The binder covered an exposed β-strand of the protein-export chaperone SecB, along with a neighboring hydrophobic patch and the lysine-bearing loops at its rim. All structures here were computed, and each effect reflects a calculated rating of the modelled interface rather than a measurement.

Target sequence: MKKTSPIKFALSHIKTEQFALLEENFSPKKQINLGTGLQFKIDTEKHAIGSFVGVTFEQGKKSFLKIEISCHFKIEEESWKNLINQKTSLINLPKEFLTHIAILTFGTLRGVLFAKTEGTNFNKFILPTMDVASMIEKDETFSLKGDNE

Starting binder, 94 residues: QILSSDDYDATLTIEFRNYMVYLELPDGDISTFDGSKGPDAFLEFFLKIAKKYGADEKDIEKVKEIVEEAKENGEFSDEGQEEIDDILQKILDQ

Co-folded model of the target and the binder:
């Protein structure tokens, strides 16, 4: 049964995990492709989830602009307890929650990319809007003890 | 694996690799296509570009062939993607 109660959480910090601008790899008359990646990390003792989003601007097999950022969220105590299945000791992360924090993280990445490239010829490369909901198709579960058991 | 910012004790990885075509148009606007929408949707996107800016019929037919191959194989080949990239650049350079 899906819970309709909102999960209460707060953004606790943001970190730039990687930024690289490799101007020598850029060809102004060559087609550009974006590679994107999304990862979540969980701290079961601190009741925290990190949302990690990266993008690479590529031409052929060479990247000329790479950036990854992370947003870190503390989940409120009662909300955390409601995510736990007491019979299985698994925490269930609803896809709607994961989608929400991923959207926040992509938005943060867009702003950081803009700021990091300010004053360069690469400031025009805006992270486009993305259908983040289609990236996350289901609820995710994991063990409270950090093992695959 | 090396943790990047915090010592998290579990990793739930949703690895999503999405190729987006990112075109700088002659008027300076940016046009994008989300590769996760699949080869048929890509062809529709390409044909709009080809119609607006003009493309050789041979190039249009080549892209159609590459799209059909991608549908059969479940993905674009490296060679097919390179040919598409070259054709798109040719169209946009006039």
């Amino acid at each position: 049964m899906k819970k309709t109660s909102p999960i209460k959480f707060a953004l606790s910090h943001i970190k730039t995990e990687q930024f690289a601008l490799l101007e020598e790899n850029f060809s102004p008359k060559k087609q550009i492709n974006l590679g994107t990646g999304l990862q979540f990390k969980i701290d079961t003792e601190k009741h925290a989830i990190g949302s990690f989003v990266g993008v690479t601007f590529e031409q052929g097999k060479k990247s000329f602009l790479k950036i990854e950022i992370s947003c870190h969220f503390k989940i409120e105590e009662e909300s955390w307890k409601n995510l736990i299945n007491q019979k299985t000791s698994l925490i269930n992360l609803p896809k709607e929650f994961l989608t929400h924090i991923a959207i926040l993280t992509f938005g943060t990445l867009r702003g950081v990319l803009f700021a990091k490239t300010e004053g360069t010829n690469f400031n025009k490369f805006i992270l486009p809007t993305m259908d983040v909901a289609s990236m996350i198709e289901k609820d995710e579960t994991f063990s409270l003890k950090g093992d695959n058991e | 694996q090396i943790l990047s910012s915090d010592d998290y004790d579990a990793t739930l990885t949703i690895e999503f690799r999405n190729y987006m075509v990112y075109l700088e148009l002659p008027d300076g606007d940016i046009s994008t296509f989300d590769g996760s929408k699949g080869p048929d949707a890509f062809l529709e996107f390409f044909l709009k570009i080809a119609k607006k800016y003009g493309a050789d019929e041979k190039d249009i037919e080549k892209v159609k062939e590459i799209v059909e191959e991608a549908k059969e194989n479940g993905e674009f080949s490296d060679e097919g993607q390179e040919e598409i990239d070259d054709i798109l650049q040719k169209i946009l350079d006039q």

In the starting model, the binder's first strand paired with the backbone of target Phe40 and Ile42, and its second with target Ile32 and Leu34. This design was the current lead until a variant outranked it. All substitutions were in the binder.

The first variant had proline in place of both Leu3 and Met20, and phenylalanine in place of Tyr22. On the second strand, Met20 had paired with target Leu34, and Tyr22 with target Ile32. Predicted binding was reduced, and no reliable complex emerged. Proline lacks an amide hydrogen and may have broken the strand pairing.

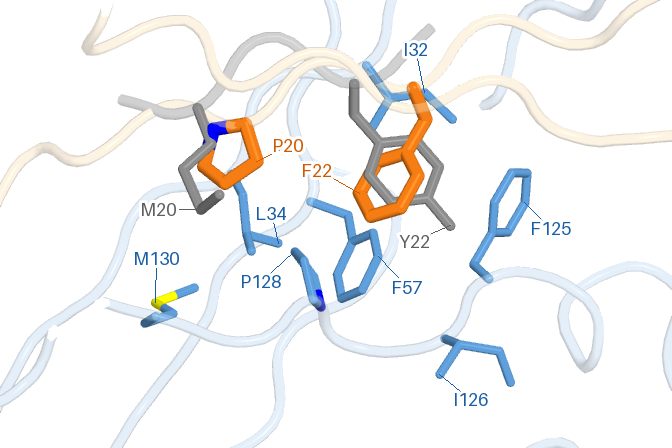
Proline in place of Met20 and phenylalanine in place of Tyr22, with old side chains gray, new ones orange and target residues, including Ile32 and Leu34, blue. Here and below, any dashes link polar atoms that lie close in one sampled model; the discussion ignores those that don't recur across predictions.

Next came histidine in place of Asp6, tyrosine in place of Leu12, and leucine in place of Asp9 and Tyr22. Asp9 had hydrogen-bonded to target Ile42 and Thr44, while Tyr22 lay against target Phe57, Phe125 and Pro128. The calculation disfavored this set. The binder shifted and those contacts disappeared, probably loosening both strands.

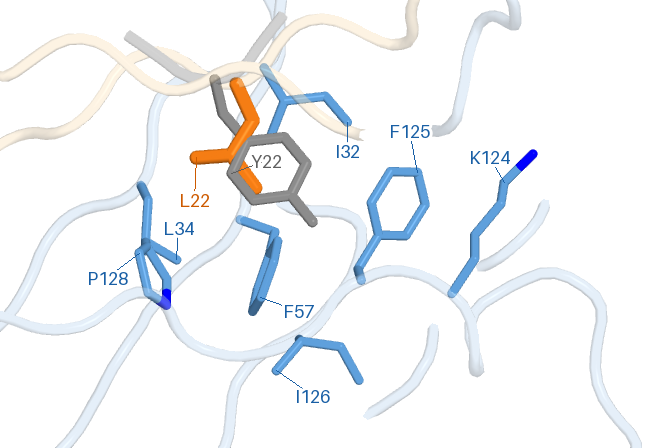
Leucine in place of Tyr22, near target Leu34, Phe57 and Phe125.

Alanine in place of Asp6, a loop residue without a steady partner, was paired with glutamate in place of Gln89, which had hydrogen-bonded from the third helix to the backbone of target Lys29. Predicted affinity was lower. Glu89 formed a salt bridge with target Lys30, but binder Tyr8 lost its bond to target Gly50, a possible cost.

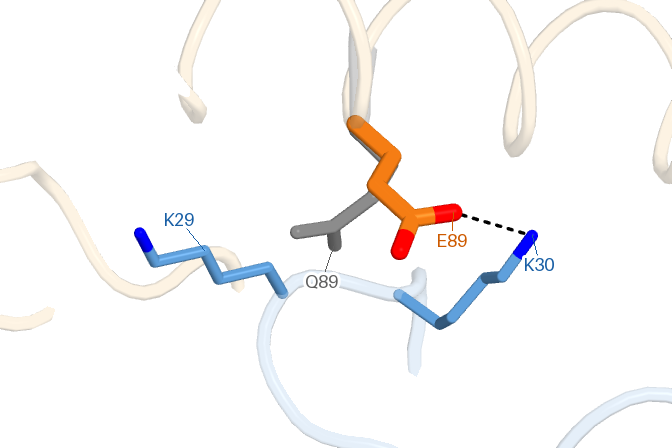
Glutamate in place of Gln89 by target Lys29 and Lys30, with the old binder overlaid on the new pose.

Another variant put asparagine in place of Asp6 and alanine in place of Glu24, the second-strand salt-bridge partner of target Lys124. It was predicted to bind far worse and could not be placed reliably. Losing the charge pair was a plausible cause, although the Asp6 substitution may have contributed.

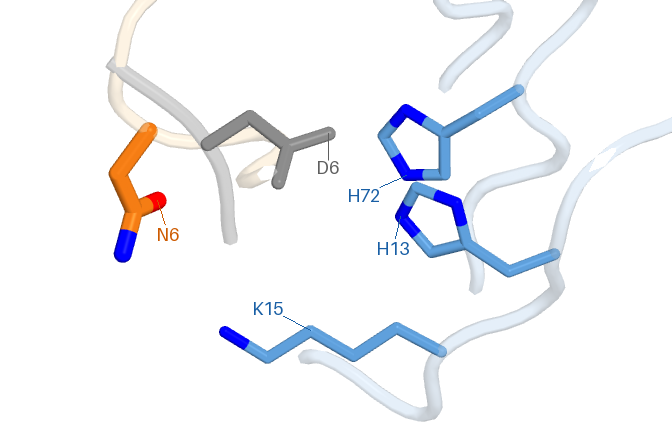
Asparagine in place of Asp6, near target His13, Lys15 and His72.

Isoleucine in place of Leu3 and Tyr22 came with valine in place of Phe16 and phenylalanine in place of Tyr19. Phe16 had rested on target Met135, whereas Tyr19 only grazed the target. Predicted binding was essentially unchanged, and the start remained the current lead. Ile22 kept the strand pairing and touched target Phe57, and Val16 added target Thr36, perhaps offsetting the lost rings.

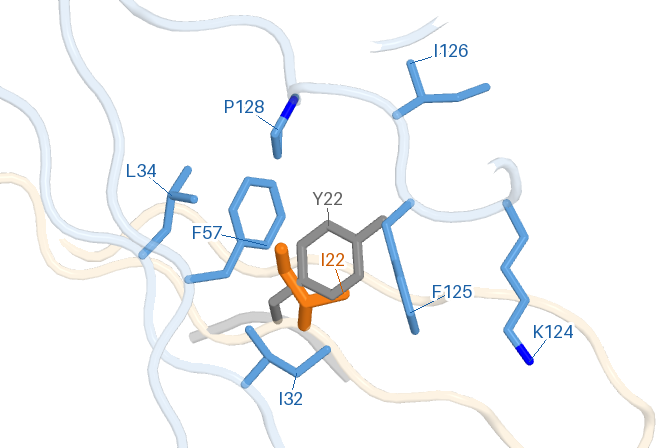
Isoleucine in place of Tyr22, near target Ile32 and Phe57.

The following variant carried glutamine in place of Tyr8 and Asp85, arginine in place of Met20, and tyrosine in place of Gln89. Tyr8 had hydrogen-bonded to target Gly50 and His72, and Met20 had lain among target Leu34, Pro128 and Met130. The set was expected to reduce affinity, and its binding mode was uncertain. Arginine's charge probably suited that nonpolar patch poorly.

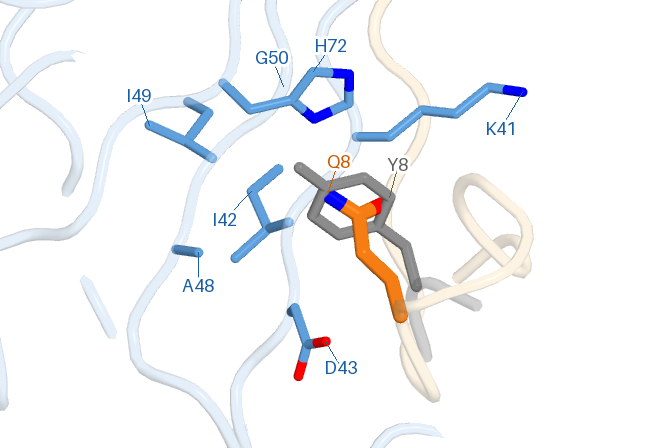
Glutamine in place of Tyr8, near target Lys41, Gly50 and His72.

Tyrosine in place of Leu3 and lysine in place of Asp6 accompanied leucine in place of Met20 and glutamate in place of Leu88. Of the old residues, only Met20 had made substantial contact, around target Leu34. The calculation strongly disfavored the variant. With no dependable pose, contacts could not explain why.

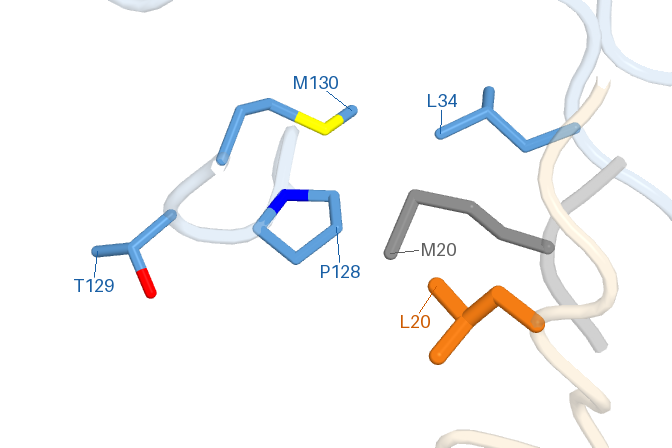
Leucine in place of Met20, near target Leu34, Pro128 and Met130.

Alanine in place of Asp6 returned, with glycine in place of Phe16 and phenylalanine in place of Tyr22. Phe16 had covered target Met135, and Tyr22 had hydrogen-bonded to the backbone of target Ile126. Predicted affinity was lower, and the docking was unresolved. Glycine may have left its loop too flexible, though no substitution was isolated.

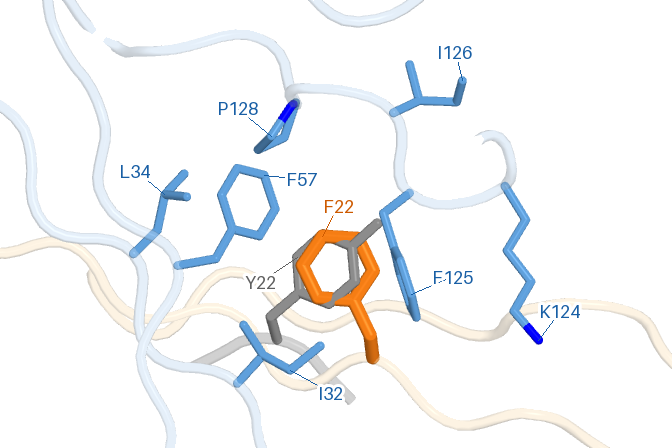
Phenylalanine in place of Tyr22, near target Phe125 and Ile126.

Lysine in place of Phe16 was combined with phenylalanine in place of Met20 and tyrosine in place of Phe42. Phe16 and Met20 had touched the hydrophobic patch, while Phe42, in the first helix, had no steady partner. Predicted binding was improved, and this became the current lead. In a shifted pose, Phe20 lay against target Leu34 and Pro128, and Tyr42 hydrogen-bonded to target Gln31. Binder Ile14 and Lys16 paired with target Leu38 and Thr36, suggesting that fuller strand pairing helped.

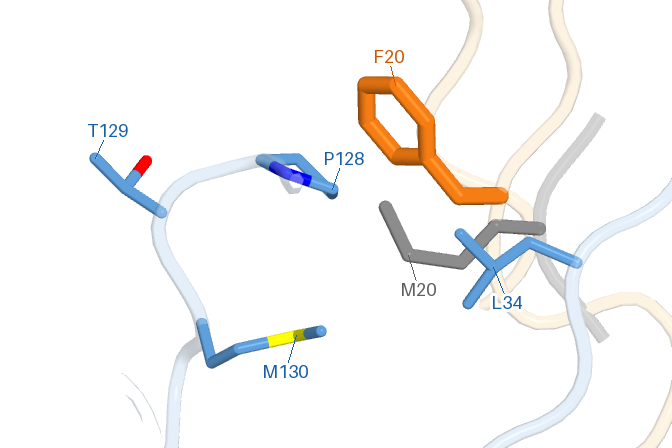
Phenylalanine in place of Met20, near target Leu34 and Pro128.

On this background came phenylalanine in place of Tyr19 and Tyr42, and glutamate in place of Asp85. Tyr19 now paired with target Leu34 and hydrogen-bonded to the backbone of target Asp131, while Tyr42 and Asp85 bonded to target Gln31. The variant was predicted to bind worse. Phe42 lost contact and binder Phe20 and Tyr22 came unpaired, so the missing hydroxyls may have helped hold the pose.

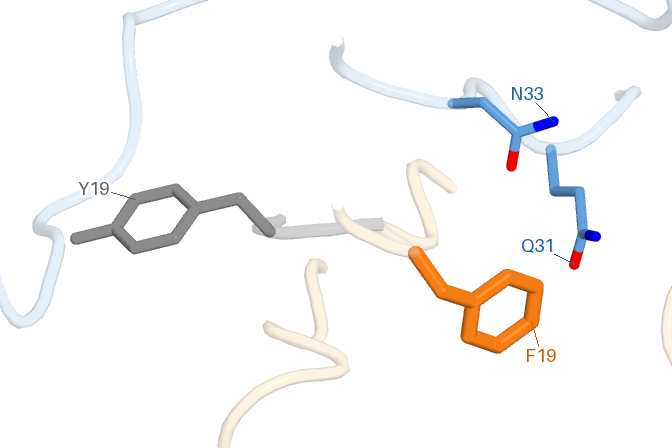
Phenylalanine in place of Tyr19 by target Gln31 and Asn33, with the old binder overlaid on the new pose.

Valine in place of Ile2, serine in place of Thr13 and isoleucine in place of Asp85 followed. Only Asp85 had been firmly engaged, with target Lys30 and the backbone of Gln31. Predicted affinity was much lower. Ser13 bonded to target Gln39, but the second strand lost backbone pairing, possibly because isoleucine could not replace the aspartate's polar anchor.

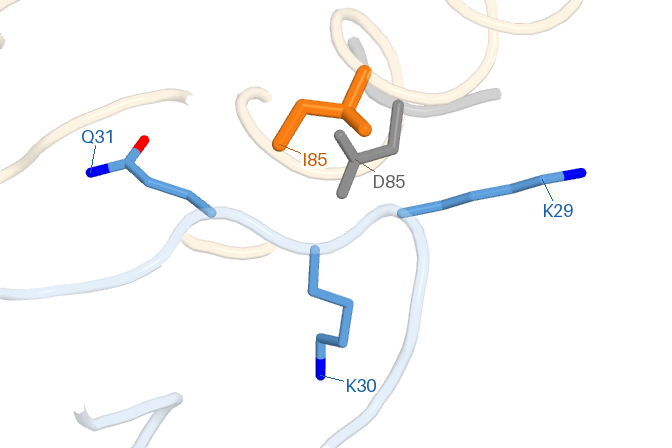
Isoleucine in place of Asp85 by target Lys30 and Gln31, with the old binder overlaid on the new pose.

A further variant had isoleucine in place of Leu3, tyrosine in place of Leu12, threonine in place of Asn18 and glutamine in place of Asp78. Leu12 had touched target Phe40 and Glu140, and Asp78 had formed a salt bridge with target Lys61. Predicted binding was about the same, so the current lead stayed. Tyr12 reached target Leu98 and Phe142, while Gln78 kept a hydrogen bond to that lysine. Gains and losses may have cancelled.

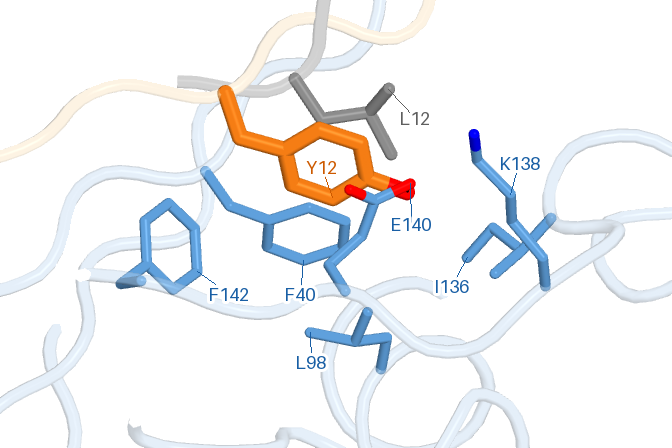
Tyrosine in place of Leu12, near target Phe40, Glu140 and Phe142.

Arginine in place of Tyr19 and glutamate in place of Val21 altered residues that had touched target Met130 and Met135, and target Gln31, respectively. The pair was disfavored by the calculation. Glu21 hydrogen-bonded to target Gln31, but Arg19 lay on target Asn33, away from the methionines, probably sacrificing nonpolar packing.

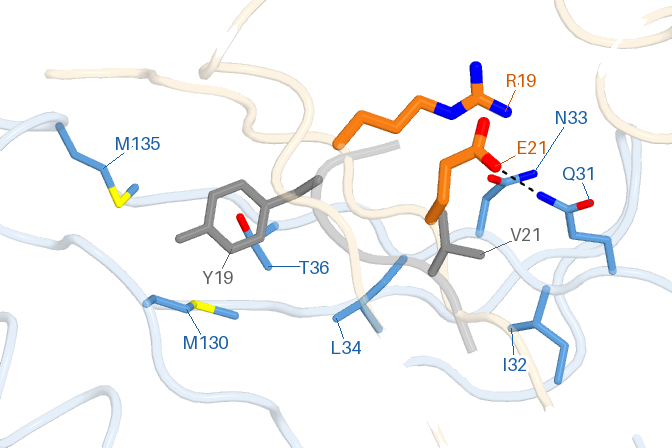
Arginine in place of Tyr19 and glutamate in place of Val21, near target Gln31, Asn33 and Met135.

Phenylalanine then went in place of both Ile2 and Leu3, N-terminal residues without lasting target contact. Predicted affinity was higher, making this the current lead. The binder shifted, with Phe2 against target Gly35, Gly37 and Val55, and Phe3 against target Leu38 and Phe52. The rings plausibly covered flat surface left open by the glycines.

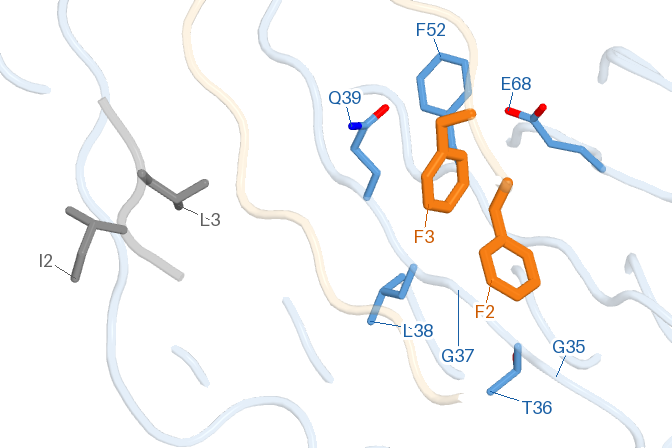
Phenylalanine in place of Ile2 and Leu3 by target Gly35, Gly37 and Phe52, with the old binder overlaid on the new pose.

Glycine in place of Thr11 came with proline in place of Glu15 and alanine in place of Val21. Thr11 had lain along target Gln39 to Lys41, Glu15 had brushed target Thr36, and Val21 had met target Gln31. Predicted binding was sharply reduced. Gly11 made scant contact and binder Lys16 came unpaired, consistent with glycine destabilizing the first strand.

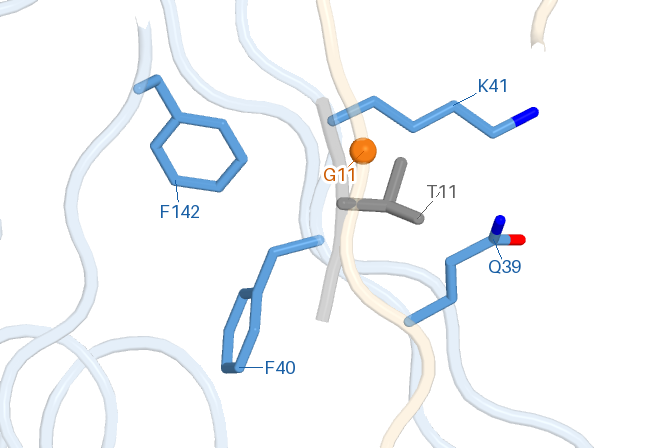
Glycine in place of Thr11, near target Gln39, Phe40 and Lys41.

Leucine in place of Tyr8, asparagine in place of Glu15 and phenylalanine in place of Tyr19 were tried together. Of these, only Tyr19 was well engaged in the current lead, notably with target Leu34 and Asp131. The set was expected to reduce affinity greatly. Leu8 reached target Lys41, but Phe19 left the interface, suggesting that the hydroxyl mattered in this pose, unlike at the start.

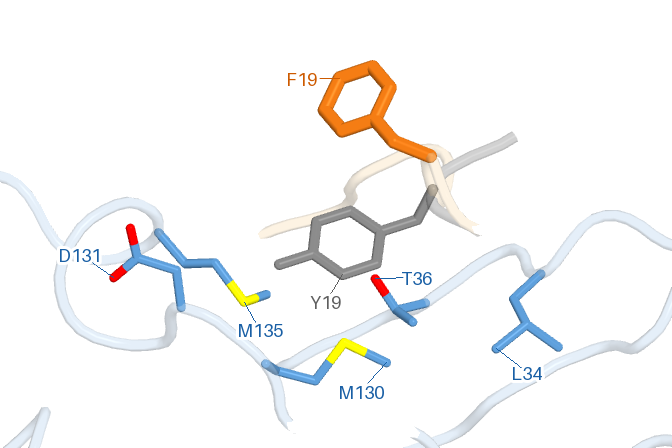
Phenylalanine in place of Tyr19, near target Leu34, Asp131 and Met135.

Lysine in place of Ser4 and proline in place of Glu15 joined methionine in place of Tyr22 and glutamate in place of Gln89. Tyr22 had contacted target Ile32, Leu34, Phe57 and Phe125, while the others touched little or nothing. The calculation favored this variant, which became the current lead. In a shifted pose, flexible Met22 kept the strand pairing and reached target Pro128, and Glu89 formed a salt bridge with target Lys30. Pro15 and Glu89 had also appeared in disfavored variants, so the benefit probably depended on the combination.

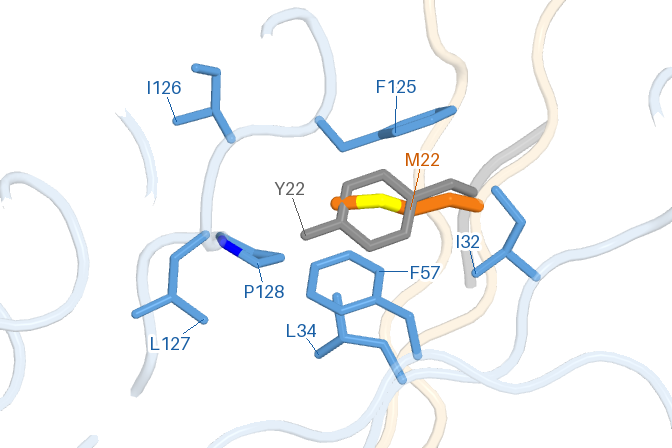
Methionine in place of Tyr22, near target Ile32, Phe125 and Pro128.

That variant was the best overall, predicted to bind far better than the start: QFFKSDDYDATLTIPKRNYFVMLELPDGDISTFDGSKGPDAYLEFFLKIAKKYGADEKDIEKVKEIVEEAKENGEFSDEGQEEIDDILEKILDQ

It carried Phe2, Phe3, Lys4, Pro15, Lys16, Phe20, Met22, Tyr42 and Glu89. Its interface was modelled with confidence but no longer included Phe2 or Phe3, leaving their role uncertain.

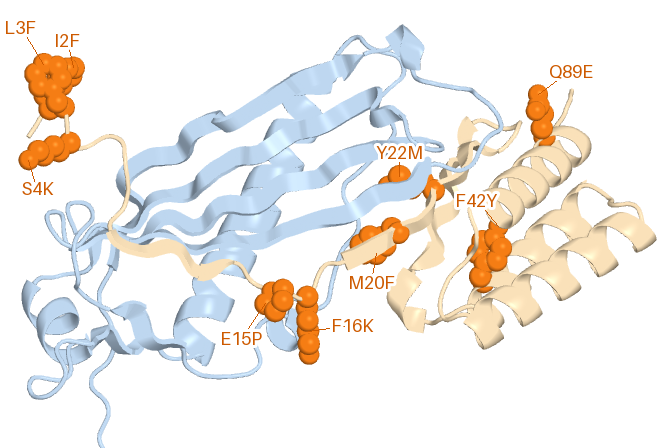
The final complex, with the target pale blue, the binder pale orange and substituted side chains as orange spheres.

Overall, the predictions favored backbone pairing along target Ile32 to Ile42, supplied by binder positions 9 to 14 and 18 to 22. They favored nonpolar side chains at binder 14, 20 and 22, facing target Leu34, Leu38, Phe125, Pro128 and the nearby methionines. At the rim, the favored design offered Tyr42 and Asp85 as hydrogen-bond partners for target Gln31, and acids at 24, 86, 89 and 93 for target Lys124, Lys30 and Lys29. Disfavored variants included those with proline or glycine within the pairing strands, arginine at 19 or 20, loss of an engaged Tyr19, or replacement of Asp6, Glu24 or Asp85. Because substitutions always came in groups, these preferences remained inferences about individual positions.